# Antibody Fv design against a Bradyrhizobium DUF6894 domain-containing protein

Target sequence: MPRYYFDLRDDTGVALDEEGLELASSRAVQAEAAKSVADMARDAIVSAPAAGGRQSMAIDVRDARGPVMQVNFSFAIETFRTPSTSRDH

Starting Fv: VH: EVQLVQSGAEVKKPGESLKISCKGSGYDQRYNWIGWVRQMPGKGLEWMGMILPRNSRTYYSEKFKVQVTISADKSISTAYLQWSSLKASDTAMYYCARGGPFKRRPLLYWGQGTLVTVSS VL: DIVMTQTPLSLSVTPGQPASISCRSSQSLVDSNGRTYLHWYLQKPGQSPQLLIYEVSNRFSGVPDRFSGSGSGTDFTLKISRVEAEDVGVYYCMQSLQTPYTFGQGTKVEIK

A model of the two together, with the target as the first chain:
């Protein structure tokens, strides 16, 4: 079974997957990458400052022969009006 | 070479605080889950919890959630396990172990263990 | 919590003979992507645990091919085709499907 590596990329840099996973199908590879980027995205969105600008992240999938696919996610939060924090103070 | 080096053995009295450490090298610890595992004398392995140093996201086994604090300092590639008030029942060997960048990966590399002895 | 149950809890084996350890989980360890999050560890006397097998049947780097894992769903088996003296210790299965991650009770393997 081929071994695939799921490198984590964001605006601060790249974390290499040194262990990888043995997966039998391209669908399984895509599913793993998609789940991984979704976890990253949830964490990034929840912690994002309201005026933080665009953030980008990806999972770079590679095998012994090189790059296979990249799953990307980017988002921005645009504030049109500052939300009220208590009884409107 | 991936290595996790834990702080040395501790002998403490009940009620004292303690913070033990796990320093990683040979990989970027910021992006890898670090777990803590307890082994009471003569007993099996118990998973206590884990942390992702990049964002300090932390999971606890419910058994340990109010008893210990798991933390990390990503600038020095170090994870911590901390008690505010030790009990004699905390006497055990404590291992840290590195998973991978994602949850559900196995604990791939283990520290040498820190023996904590709590006696009056 | 997912309960992991190992049998037997102790095994005494003649050198060169096979050994087999069972692990049963209280619920399926299969994720929606079809992967099964069951792993095996060995703790040799006086040492830290070390990973042997991950995701049911995959040998970790440096693990001899006399170790093999099999199983599906809730029932898993670790086999040692020919036990050597260096294989003595306590074997643990572990699930990482959901937190808290949980270990089996351990199976002590010794040479007789």
């Amino acid at each position: 079974m081929p071994r695939y590596y799921f490198d984590l990329r964001d605006d601060t840099g790249v974390a290499l997957d040194e262990e990888g996973l043995e997966l039998a199908s391209s669908r399984a590879v895509q599913a793993e990458a998609a789940k991984s980027v979704a976890d990253m995205a949830r964490d990034a969105i929840v912690s994002a400052p309201a005026a933080g600008g665009r953030q980008s992240m990806a999972i770079d999938v590679r095998d012994a022969r090189g790059p296979v696919m990249q799953v990307n996610f980017s988002f921005a939060i645009e504030t049109f009006r500052t939300p009220s924090t208590s009884r409107d103070h | 070479e991936v290595q996790l080096v834990q702080s040395g053995a501790e002998v403490k009295k009940p009620g004292e605080s303690l913070k033990i450490s796990c320093k990683g090298s040979g990989y970027d610890q910021r992006y890898n889950w670090i777990g803590w595992v307890r082994q009471m004398p003569g007993k099996g392995l118990e998973w206590m919890g884990m942390i992702l140093p990049r964002n300090s996201r932390t999971y606890y086994s419910e058994k340990f959630k109010v008893q210990v604090t798991i933390s990390a300092d990503k600038s020095i590639s170090t994870a911590y396990l901390q008690w505010s008030s030790l009990k004699a029942s905390d006497t055990a060997m404590y291992y840290c172990a590195r998973g991978g960048p994602f949850k559900r990966r196995p604990l791939l590399y283990w520290g040498q263990g820190t023996l904590v002895t709590v006696s009056s | 919590d997912i309960v992991m149950t190992q049998t037997p809890l102790s095994l005494s084996v003649t050198p060169g003979q096979p050994a087999s350890i069972s692990c049963r989980s209280s619920q399926s360890l299969v994720d929606s992507n079809g992967r099964t999050y069951l792993h095996w560890y060995l703790q040799k006397p006086g040492q830290s645990p070390q990973l042997l097998i991950y995701e049911v049947s995959n040998r970790f780097s440096g693990v001899p091919d006399r170790f093999s894992g099999s199983g599906s769903g809730t029932d898993f088996t670790l086999k040692i085709s020919r036990v050597e003296a260096e294989d003595v210790g306590v074997y643990y299965c572990m699930q990482s499907l959901q937190t808290p991650y949980t270990f089996g009770q351990g199976t002590k393997v010794e040479i007789k």

Numbering is sequential along each chain. Antibody residues are marked heavy or light; unmarked residues belong to the target. The site has a hydrophobic patch on the strands (F6, L8, A15, I59), a largely acidic loop (D17 to E22), and a helical face carrying E32, K35, S36, D39, R42 and D43. All structures and binding effects described here are computed, not measured.

Mutant 1. Heavy F102H changes a CDR-H3 ring lying against F6, L8, S36 and I59, and light N33E changes a CDR-L1 residue grazing A31 and K35. The mutant is a far better predicted binder and becomes the parent sequence. The histidine keeps most of the packing and hydrogen-bonds to S36 and the F6 backbone, while the glutamate pairs with K35. Either new polar interaction could explain the gain.

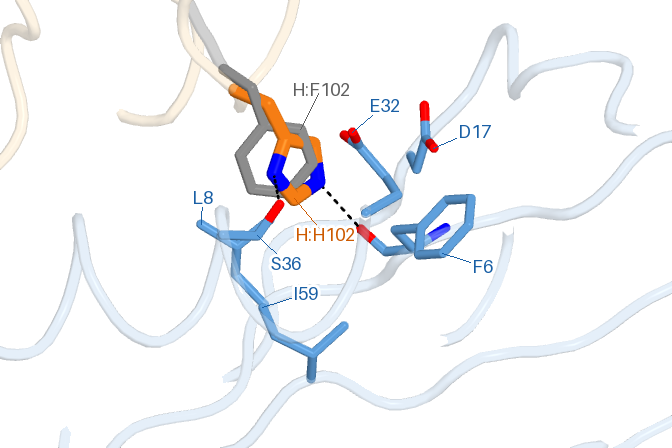
Heavy F102H near F6, L8 and S36, with the old side chain gray, the new one orange and target residues blue. Throughout, dashed lines are the polar contacts of just the one model drawn; the text follows the consensus of the predictions, so the two can differ.

Mutant 2. Heavy R57E reverses a CDR-H2 charge paired with D43. Heavy R105K replaces a CDR-H3 arginine that bridges D17 and E32 and rests on L21. This is a far poorer predicted binder, with no reliable placement on the target. Repulsion from D43 or loss of arginine's broad charged group may be responsible.

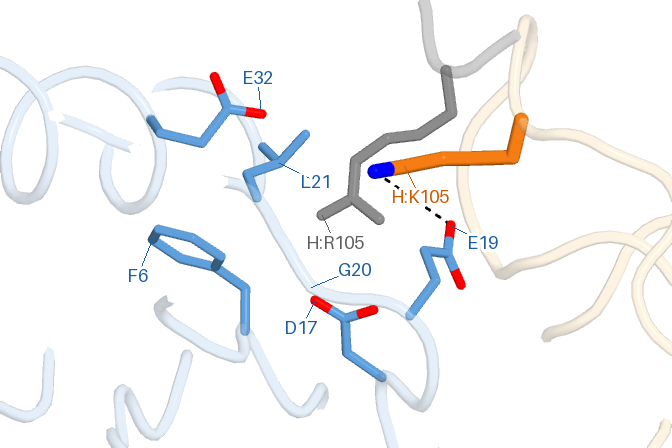
Heavy R105K with D17, L21 and E32.

Mutant 3. Heavy H102F reverts the histidine bonded to F6 and S36, heavy K103P replaces a lysine against D39, and light T99D alters a CDR-L3 position without steady contact. The result is a far poorer predicted binder. The histidine's hydrogen bonds disappear, proline only brushes D39, and heavy R104 loses its D39 salt bridge. Proline may also distort the loop.

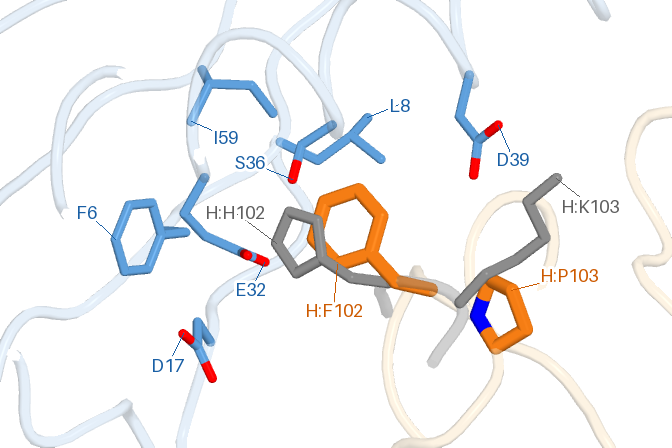
Heavy H102F and heavy K103P with L8, S36 and D39.

Mutant 4. Heavy R57L replaces the partner of D43, heavy H102L the partner of F6 and S36, and heavy Y109N a ring skimming E19. Together they give a poorer predicted binder. The leucines touch D43 and S36, respectively, but cannot supply the salt bridge or hydrogen bonds. These losses apparently outweigh new hydrogen bonds from heavy Y31.

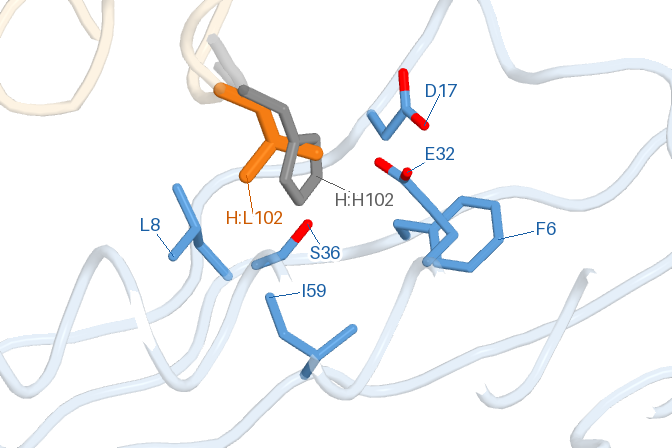
Heavy H102L with F6, L8 and S36.

Mutant 5. Heavy N32H changes a CDR-H1 residue with no lasting contact, heavy L108K a leucine against E19, and light E33D the glutamate meeting A31 and K35. The mutant is a poorer predicted binder. Lysine forms a salt bridge with E19, and aspartate keeps K35 but loses A31 and sits near E32. That repulsion, or the lost bridge from heavy R104 to D39, may be the cost.

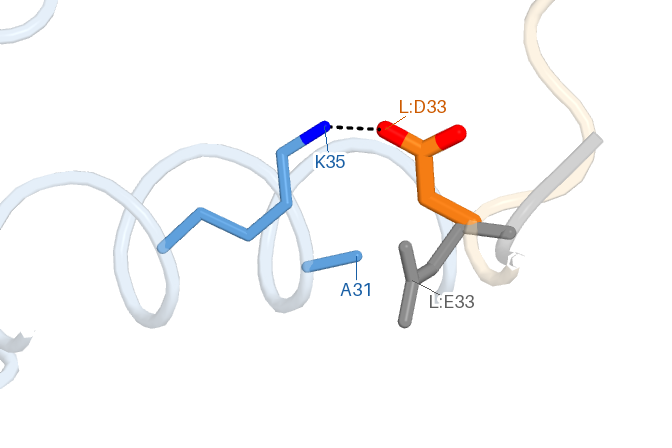
Light E33D with A31 and K35.

Mutant 6. Heavy Y31N removes a ring on A15, heavy R104Q the charge paired with D39, and heavy R105I the charge paired with D17 and E32; light E55R changes a residue grazing L21. A far poorer predicted binder results, without a dependable pose. Removing two positive charges facing acidic residues is a plausible cause.

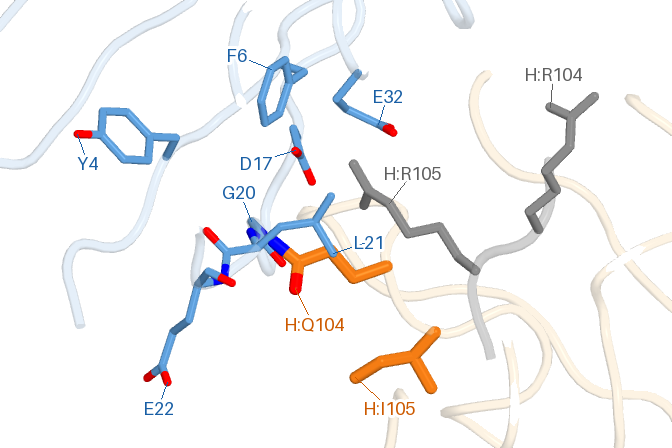
Heavy R105I and heavy R104Q, overlaid on the parent's pose, with D17, L21 and E32.

Mutant 7. Heavy Y31E replaces the ring on A15, and heavy H102I the histidine against F6, L8 and S36. This pair makes a far poorer predicted binder whose position is uncertain. An acid may suit the hydrophobic patch badly, and isoleucine's side chain cannot hydrogen-bond.

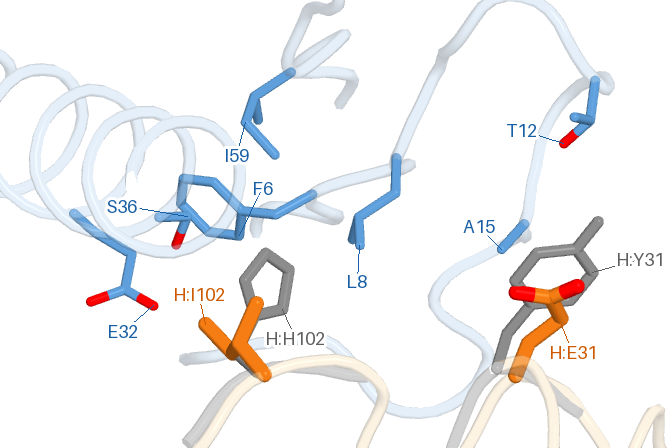
Heavy H102I and heavy Y31E with F6, L8, A15 and S36.

Mutant 8. Heavy Y109F trims the ring skimming E19, and light Y54W replaces a framework tyrosine hydrogen-bonded to R3. The mutant is a comparable predicted binder, and the parent sequence stays. Phenylalanine still skims E19, while tryptophan exchanges the R3 bond for packing against L21, seemingly an even trade.

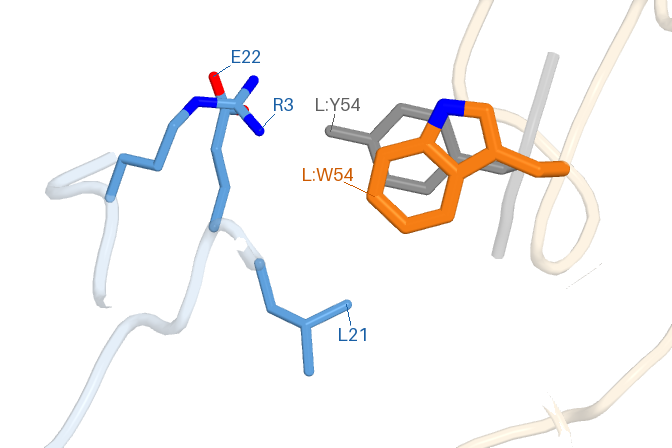
Light Y54W with R3, L21 and E22.

Mutant 9. Heavy Y59R changes a residue brushing R42, heavy R105K the arginine bridging D17 and E32, and light Y37E a tyrosine bonded to K35. The combination is a far poorer predicted binder and cannot be placed with confidence. Every mutant so far that alters heavy R105 fares this way, suggesting the arginine matters, though none tests it alone.

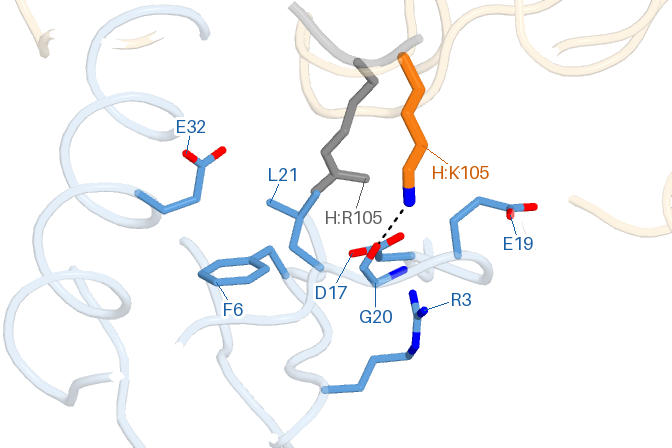
Heavy R105K with D17, E19 and E32.

Mutant 10. Heavy H102F and light E33N revert the partners of F6, S36 and K35. Heavy K103P replaces the lysine on D39, and light T99I a residue without steady contact. This is a far poorer predicted binder, with no trustworthy pose. As in mutant 3, lost hydrogen bonds and a constrained CDR-H3 are possible reasons.

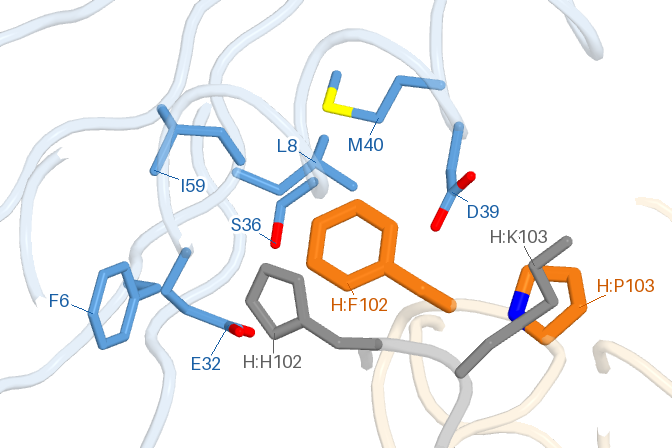
Heavy H102F and heavy K103P with F6, S36 and D39.

Mutant 11. Heavy N32F enlarges a residue with no steady partner, heavy R57A removes the arginine paired with D43, and heavy L108K replaces the leucine on E19. The mutant is a far better predicted binder and is carried forward. The pose shifts: lysine bridges E18 and E19, phenylalanine grazes E18, and heavy Y31 hydrogen-bonds to D10 and T12. Lysine suits this acidic pair, but it also appears in mutant 5, so any benefit probably depends on the accompanying mutations.

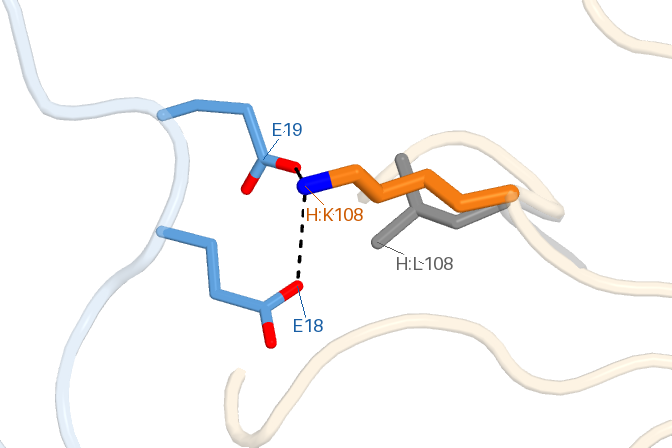
Heavy L108K with E18 and E19, the old binder overlaid on the new pose.

Mutant 12. Heavy R30Q changes a residue brushing T12, and heavy W33G removes a ring against D43. Light D31E lengthens a partner of K35, and light E33Y replaces an acid now close to E32. These yield a far poorer predicted binder. The glutamate keeps K35 and the tyrosine lies against R27, A28 and A31, but the pose moves and heavy Y31 loses D10 and T12. The missing tryptophan may leave the heavy-chain loops unsupported.

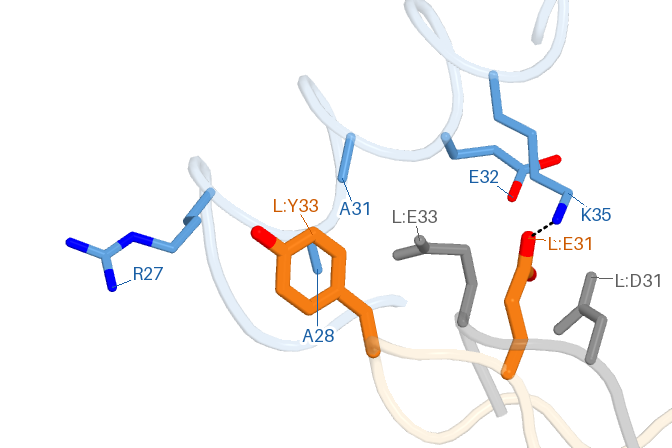
Light E33Y and light D31E with R27, A28, A31 and K35.

Mutant 13. Heavy R30Y changes the residue brushing T12, and heavy P101M a proline on L8 and A15. Light R35F replaces an arginine contacting G20, L21 and E32, and light N58R a residue grazing R3. The outcome is a far poorer predicted binder. Tyrosine bonds to T12, methionine spans A15 to D17, and phenylalanine keeps only L21. The new arginine pairs with E22 but approaches R3; this repulsion and heavy Y31's lost bonds to D10 and G13 may outweigh the gains.

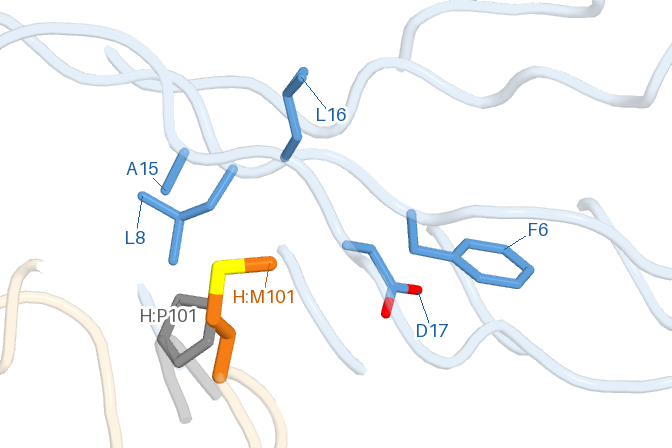
Heavy P101M with A15, L16 and D17.

Mutant 14. Heavy P101I replaces the proline on L8 and A15, light E33N the acid near E32, and light R35V the arginine contacting G20, L21 and E32; light L97F changes a residue without steady contact. The mutant is a better predicted binder and becomes the parent sequence. Isoleucine rests on A15 and D17, valine keeps L21, and phenylalanine finds no steady partner. Asparagine touches A28 and hydrogen-bonds to E32, so relief of charge repulsion plausibly contributes.

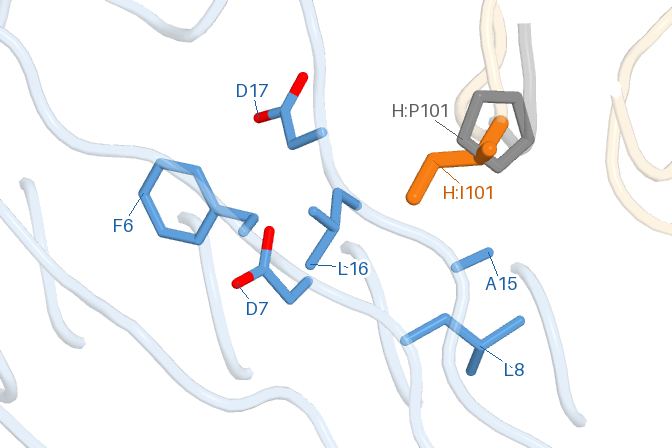
Heavy P101I with L8, A15 and D17.

Mutant 15. Heavy R30N replaces an arginine now bonded to T12, and heavy Y31F a tyrosine bonded to D10, T12 and the G13 backbone. Heavy N55D changes a residue skimming the helix around A44, and heavy K108R the partner of E18 and E19. This is a poorer predicted binder. Arginine keeps both salt bridges and aspartate touches A44, but heavy R54 loses its bridge to D10. Phenylalanine preserves the ring packing, yet both mutated CDR-H1 positions lose their hydrogen bonds, a likely cost.

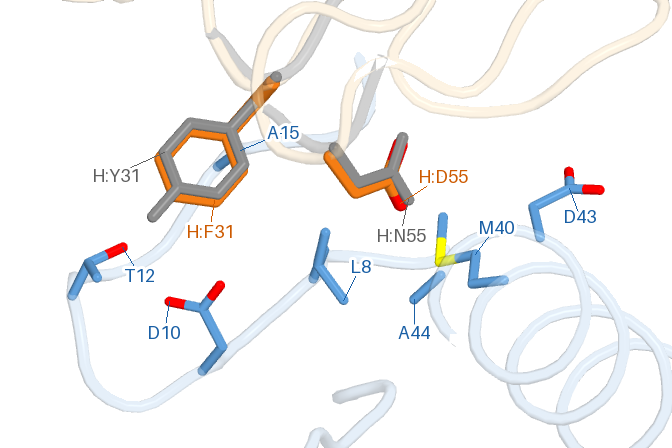
Heavy Y31F and heavy N55D with D10, T12 and A44.

The best design is mutant 14, a far better predicted binder than the start, with a confidently modelled interface. It carries heavy N32F, R57A, P101I, F102H and L108K, and light R35V and L97F.

Final Fv: VH: EVQLVQSGAEVKKPGESLKISCKGSGYDQRYFWIGWVRQMPGKGLEWMGMILPRNSATYYSEKFKVQVTISADKSISTAYLQWSSLKASDTAMYYCARGGIHKRRPLKYWGQGTLVTVSS VL: DIVMTQTPLSLSVTPGQPASISCRSSQSLVDSNGVTYLHWYLQKPGQSPQLLIYEVSNRFSGVPDRFSGSGSGTDFTLKISRVEAEDVGVYYCMQSFQTPYTFGQGTKVEIK

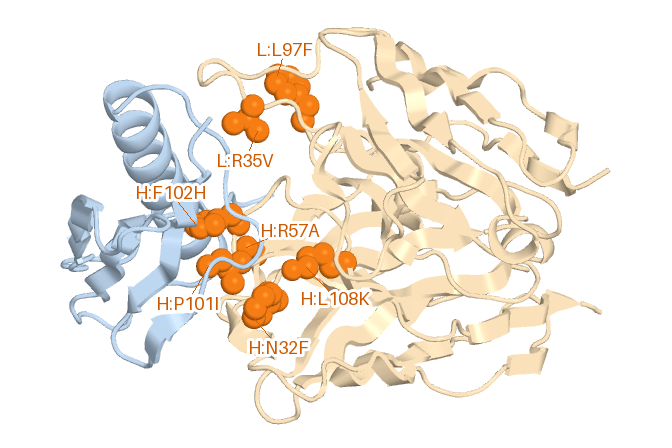
The final complex, with the target pale blue, the binder pale orange and side chains that differ from the start as orange spheres.

The predictions favor side chains that both pack and hydrogen-bond along the strands: histidine at heavy 102 for F6 and its backbone, and tyrosine at heavy 31 for L8, D10, T12, G13 and A15. At the acidic loop they favor positive charge, with heavy R98, heavy R105 and heavy K108 covering D17 to E19. On the helix, heavy K103 pairs with D39 and D43, light D31 pairs with K35, and neutral light N33 suits E32 in the final pose. Branched hydrophobic residues fit at heavy 101 and light 35.

Because mutations always come in groups, individual effects remain inferences. With that limit, the predictions argue against purely hydrophobic residues at heavy 102, proline at heavy 103, replacing heavy Y31 or heavy R105, and cutting heavy W33 back to glycine.